# Nanobody mutations against GDP-mannose pyrophosphatase

A histidine sits beside a lysine, between glutamates, on a helix of GDP-mannose pyrophosphatase from Chlorobiota bacterium. This enzyme, possibly represented by a single domain, is the target of a 123-residue nanobody. All structures and binding effects described here are computed, and none is measured in a laboratory.

Target sequence: MERRFLFCKEPMSRLQPYTTIAQELLHDNRYWRYKHDRYILPDGKKESDYFYADSHGSTIIIPILEDNRLIMVKQYRYLNQKSSLEFPGGGLASGLKPEENAHKELLEETGMIAEQLINIGSFNPCNGITNELCSVYIAKQLTFIGHNADETEDIEIVNVSIDECYTLIRTGEIWDGMTLASWTLFQTEQSKDFSP

Starting nanobody: QVQLQESGGGLVQAGGSLRLSCTASGRIFTVILMGWFRQAPGKEREFVATVIWEGGHTDYADSVKGRFTISRDNAKNTVYLQMNSLKPEDTAVYYCAALIRLSDESGRSQFYWGQGTQVTVSS

Numbering is sequential along each chain and follows no antibody scheme. The starting nanobody, which has no reliably modelled position on the target, is the initial point of comparison.

## 1. I32F in CDR1

The predicted affinity of the I32F variant comes out behind that of the starting design. The mutation replaces a branched aliphatic side chain with an aromatic ring. Neither version docks reliably, so contacts cannot explain the decline, and Ile32 stays.

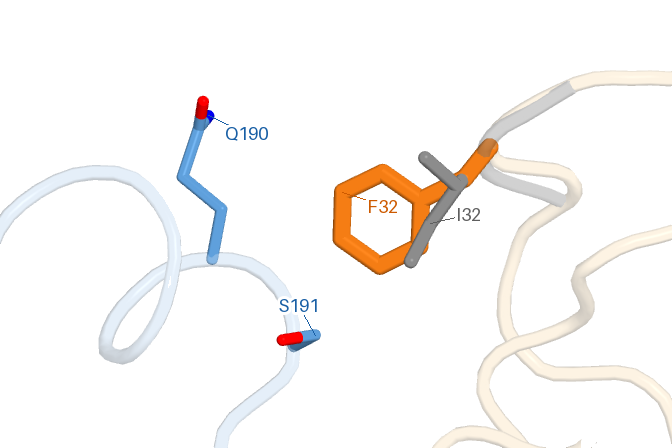
I32F near target Gln190 and Ser191, with the old binder laid onto the new pose, the old side chain gray, the new one orange and target residues blue. Throughout, dashed lines are the polar contacts of just the one model drawn; the description keeps to bonds found in a majority of the models.

## 2. S109R in CDR3

The S109R variant is predicted to bind worse than the starting design. A long, positively charged side chain replaces a small hydroxyl-bearing one, but the binder's placement remains too uncertain to suggest a cause. The mutation is dropped.

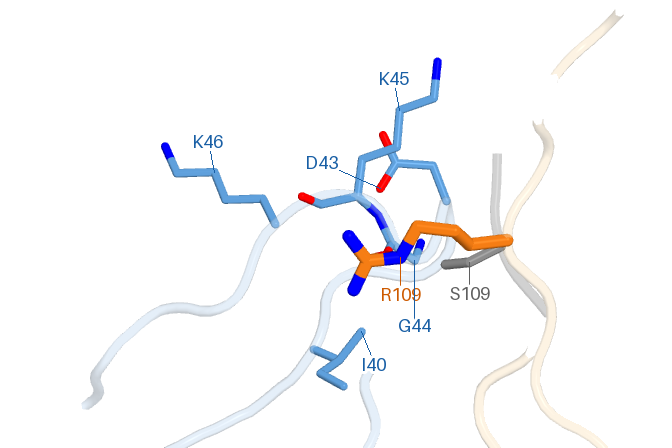
S109R near target Ile40, Asp43, Gly44, Lys45 and Lys46, with the old binder laid onto the new pose.

## 3. S109K in CDR3

With the starting design as the baseline, S109K lowers predicted affinity. Both long cationic side chains therefore fare worse than serine, though again there is no dependable interface to show why. Ser109 is retained.

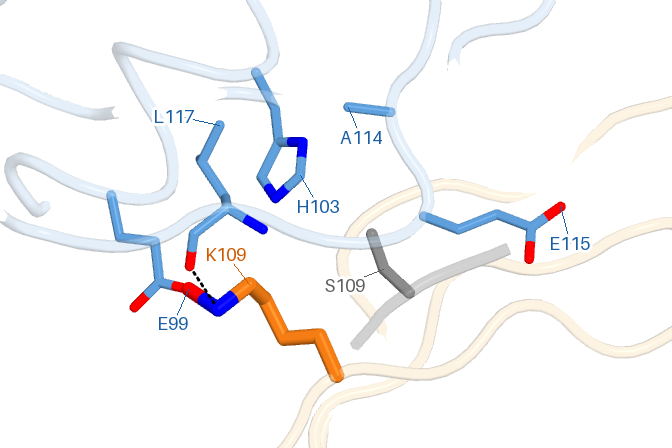
S109K with target Glu99, His103, Ala114, Glu115 and Leu117.

## 4. I52F in CDR2

I52F leaves the binder's modelled hold on the target far tighter than at the start. A credible pose now emerges, with Phe52 resting against target Leu96, Glu100, His103 and Lys104. A broad ring plausibly suits this patch because it can cover the leucine, the histidine and the aliphatic stems of the charged residues together. This variant becomes the best design so far.

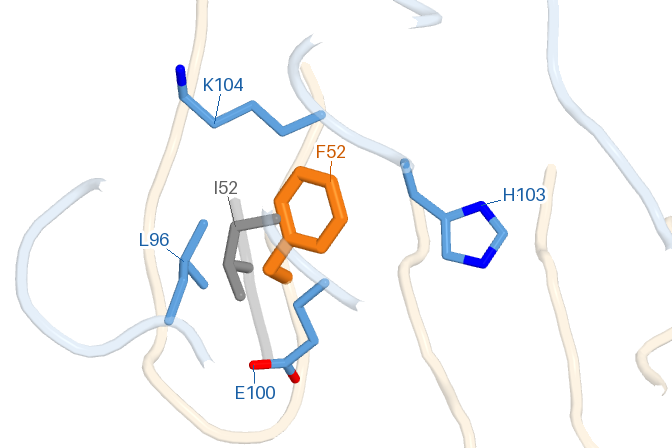
I52F with target Leu96, Glu100, His103 and Lys104.

## 5. R108K in CDR3

With R108K added to the I52F design, predicted binding is greatly reduced. Arg108 lies against target Gln116, whereas the lysine variant can no longer be placed with confidence. Since the charge is conserved, arginine's reach or flat guanidinium group may be what matters. The arginine stays.

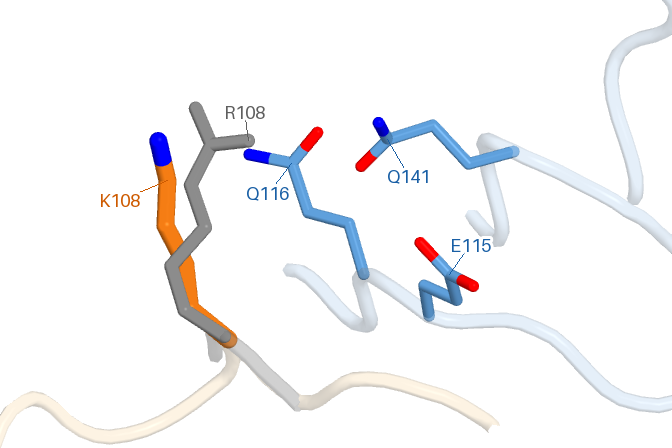
R108K with target Glu115, Gln116 and Gln141.

## 6. G55S in CDR2

Set against the best design so far, the G55S variant comes out far ahead in computed affinity. Gly55 only grazes target Gly95 and Glu100, while Ser55 packs against Leu96 and hydrogen-bonds to Glu100 through both backbone and side chain. A small hydroxyl donor suits a carboxylate and may steady the loop.

Elsewhere, binder Phe37 gains contact with target Leu107, binder Asp59 packs against target Lys104, and binder Phe47 forms a backbone hydrogen bond with target His147. I52F/G55S is carried forward.

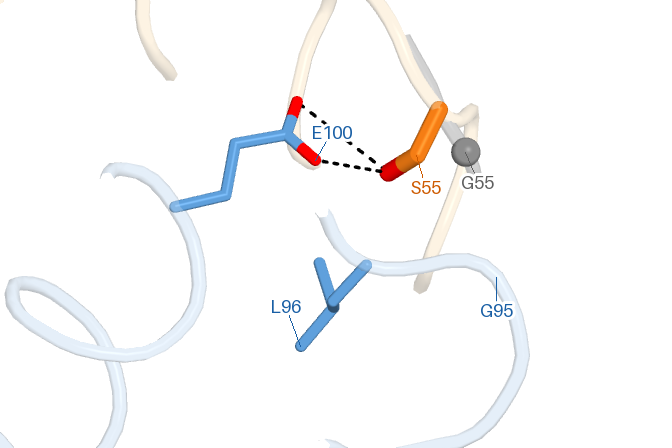
G55S with target Gly95, Leu96 and Glu100.

## 7. D59E in CDR2

The D59E variant is expected to bind much worse than I52F/G55S. Either acid packs against target Lys104, forms a salt bridge with it and lies near the like-charged Glu108, so local contacts do not explain the loss. In CDR3, Arg108 gains a hydrogen bond to target Gln116, but Gly107 loses its backbone bond with target Leu117. The extra methylene may shift how the binder sits. Asp59 is kept.

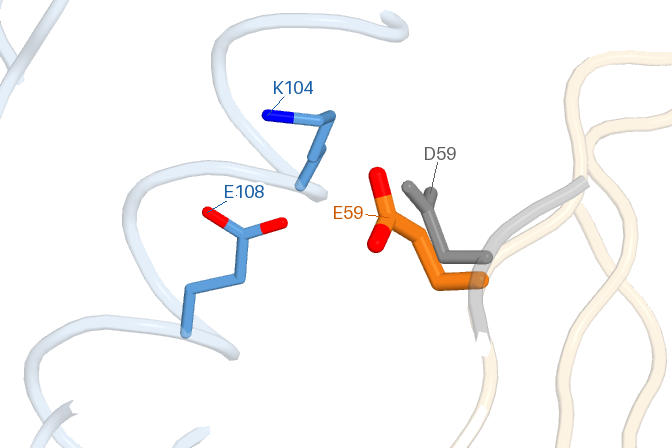
D59E with target Lys104 and Glu108.

## 8. G107D in CDR3

G107D keeps predicted affinity at about the level of the best design so far. Aspartate preserves glycine's backbone hydrogen bond with target Leu117 and adds contact with Ile118. The position seems to work mainly through its backbone, and a carboxylate offers little to an isoleucine. The mutation is not adopted.

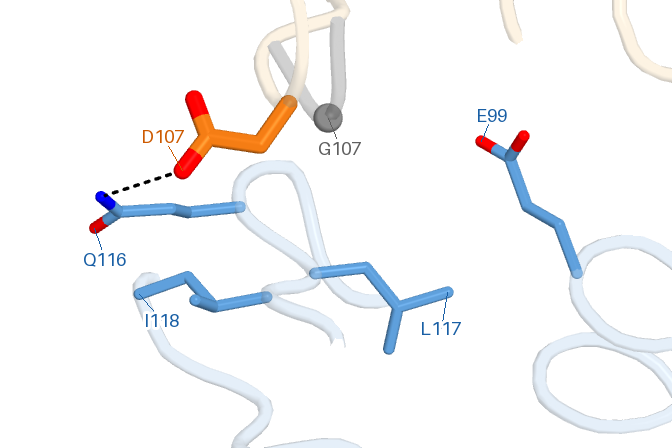
G107D with target Glu99, Gln116, Leu117 and Ile118.

## 9. L99Q in CDR3

L99Q leaves the modelled grip far looser than in the best design so far. Leu99 packs against target His103 and Ile113, and with glutamine the pose becomes unreliable. A polar amide is probably costly to bury against this largely nonpolar patch. Leu99 remains.

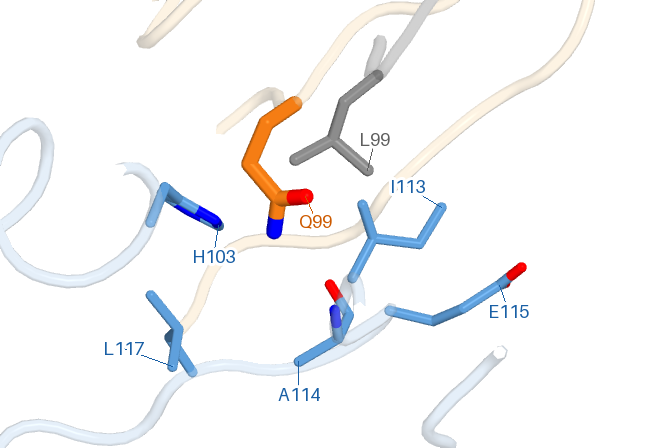
L99Q with target His103, Ile113, Ala114, Glu115 and Leu117.

## 10. F111L in CDR3

With F111L applied to the best design so far, computed binding is roughly maintained. Leucine retains the packing against target Ile113 and Glu115 and the backbone hydrogen bond to Glu115, while exchanging Ile145 for Thr143. Binder Arg45 also gains a backbone bond with target His147. An aliphatic side chain apparently serves about as well as a ring here, but without a gain Phe111 stays.

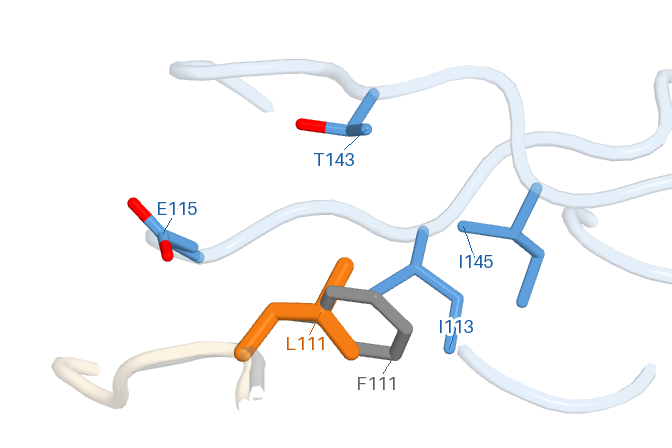
F111L with target Ile113, Glu115, Thr143 and Ile145.

## 11. R108K in CDR3, with Ser55 present

The predicted affinity of R108K, now on the I52F/G55S background, comes out behind the best design so far, though less severely than before. Arg108 brushes target Glu115, Gln116 and Gln141, and lysine loses the touch on Gln141. This fits a preference for arginine's reach, although such light contacts are weak evidence. The mutation is again dropped.

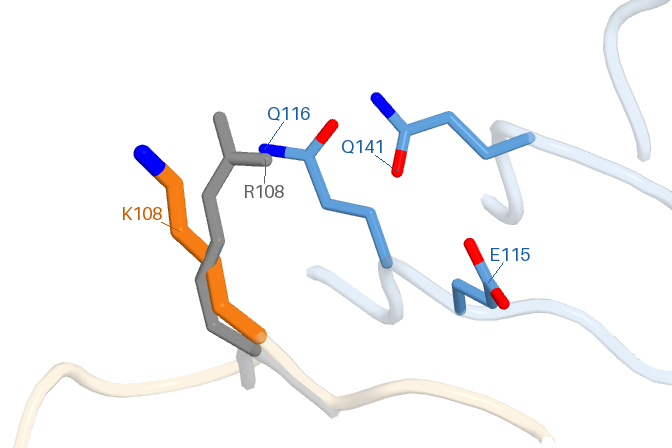
R108K with target Glu115, Gln116 and Gln141.

## 12. F111Y in CDR3

The F111Y variant is predicted to bind far worse than the best design so far. Tyrosine keeps phenylalanine's contacts with target Ile113, Glu115 and Ile145, but the framework suffers. Binder Phe37 leaves target Gly146, and binder Phe47 loses its backbone bond with His147 and its packing against Asn148. Given that leucine is tolerated, the added hydroxyl may be too bulky or polar, nudging the framework off this target loop. Phe111 is retained.

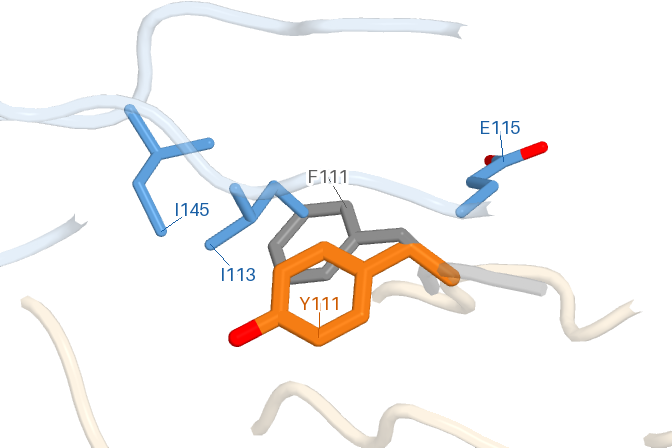
F111Y with target Ile113, Glu115 and Ile145.

## 13. F52L in CDR2

With the best design so far as the baseline, F52L sharply lowers computed affinity. Leucine still meets target Leu96, Glu100 and Lys104 but misses His103, which binder Ile32 now contacts. Binder Phe37 also loses target Leu107 and Gly146, and binder Phe47 its backbone bond with His147. Both leucine and the original isoleucine fall well short of phenylalanine, suggesting that the ring's size and shape matter beyond hydrophobicity. Phe52 stays.

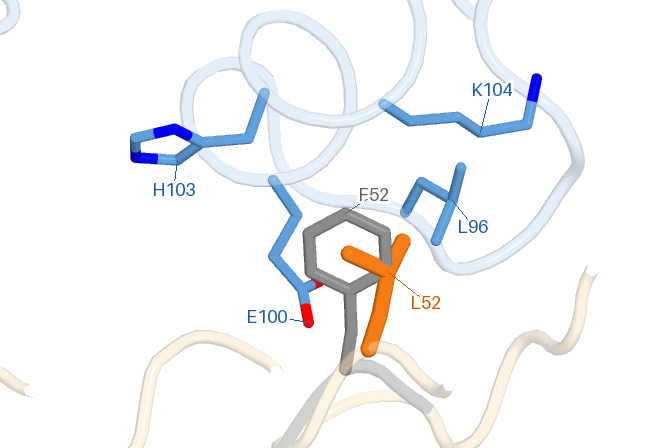
F52L with target Leu96, Glu100, His103 and Lys104.

## 14. E54S in CDR2

E54S leaves the expected hold on the target about as it is in the best design so far. Glu54 lies against target Lys97 but near the like-charged Glu100, and serine only skims both. Binder Asp62 also loses its backbone hydrogen bond to target Asp150. Relief of repulsion may offset the lost contacts, and the mutation is not carried forward.

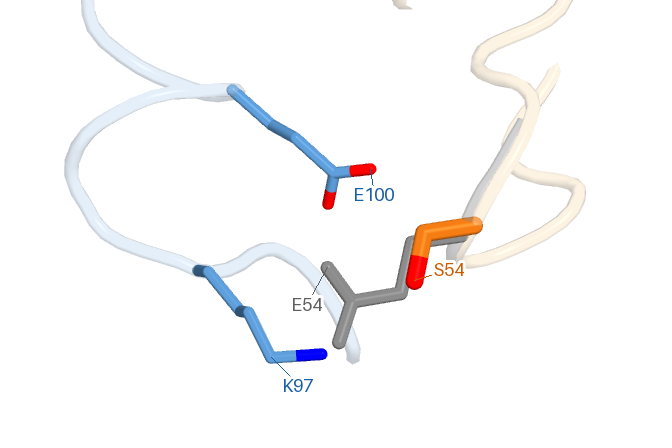
E54S with target Lys97 and Glu100.

## 15. E54R in CDR2

With E54R applied, predicted binding is roughly maintained relative to the best design so far. Arginine forms a salt bridge with target Glu100 and a hydrogen bond to the Gly95 backbone, but still packs against Lys97, now a like charge. Binder Ser55 loses its hydrogen bonds to Glu100, while binder Arg45 gains a backbone bond with target His147. These changes appear to cancel, and Glu54 is kept.

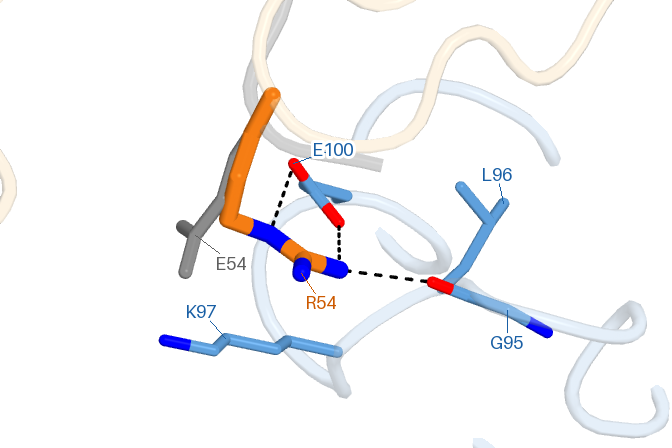
E54R with target Gly95, Leu96, Lys97 and Glu100.

## The resulting design and its interface

The best design overall is I52F/G55S, which has a confidently modelled interface and far better predicted binding than the start.

Final nanobody: QVQLQESGGGLVQAGGSLRLSCTASGRIFTVILMGWFRQAPGKEREFVATVFWESGHTDYADSVKGRFTISRDNAKNTVYLQMNSLKPEDTAVYYCAALIRLSDESGRSQFYWGQGTQVTVSS

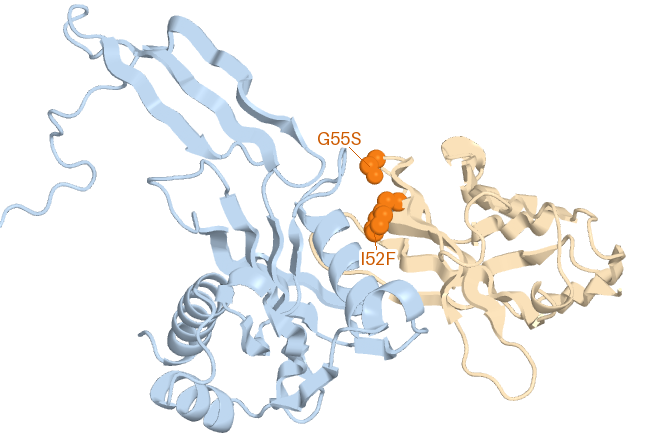
The whole final complex, with the target pale blue, the binder pale orange and side chains that differ from the start as orange spheres.

In CDR2, the predictions favor an aromatic ring at 52 against target His103 and its neighbors, a small hydrogen-bond donor at 55 for target Glu100, and a short acid at 59 for target Lys104. Position 54, lying between opposite charges, accepts an acidic, neutral or basic residue.

In CDR3, they favor nonpolar side chains around target Ile113, with leucine at 99 and phenylalanine or leucine at 111, as well as arginine at 108. The backbones of Gly107 and Ser109 pair with target Leu117 and Glu115. Framework residues Phe37, Phe47 and Trp113, none of them varied, cover the target stretch from Ile145 to Asn148.

The predictions argue against leucine or isoleucine at 52, glutamate at 59, glutamine at 99, lysine at 108 and tyrosine at 111. Phenylalanine at 32 and long cations at 109 also fare worse, though only in designs without a reliable pose. Even chemically conservative mutations can be costly against this surface, where computed binding appears to depend closely on side-chain length and shape.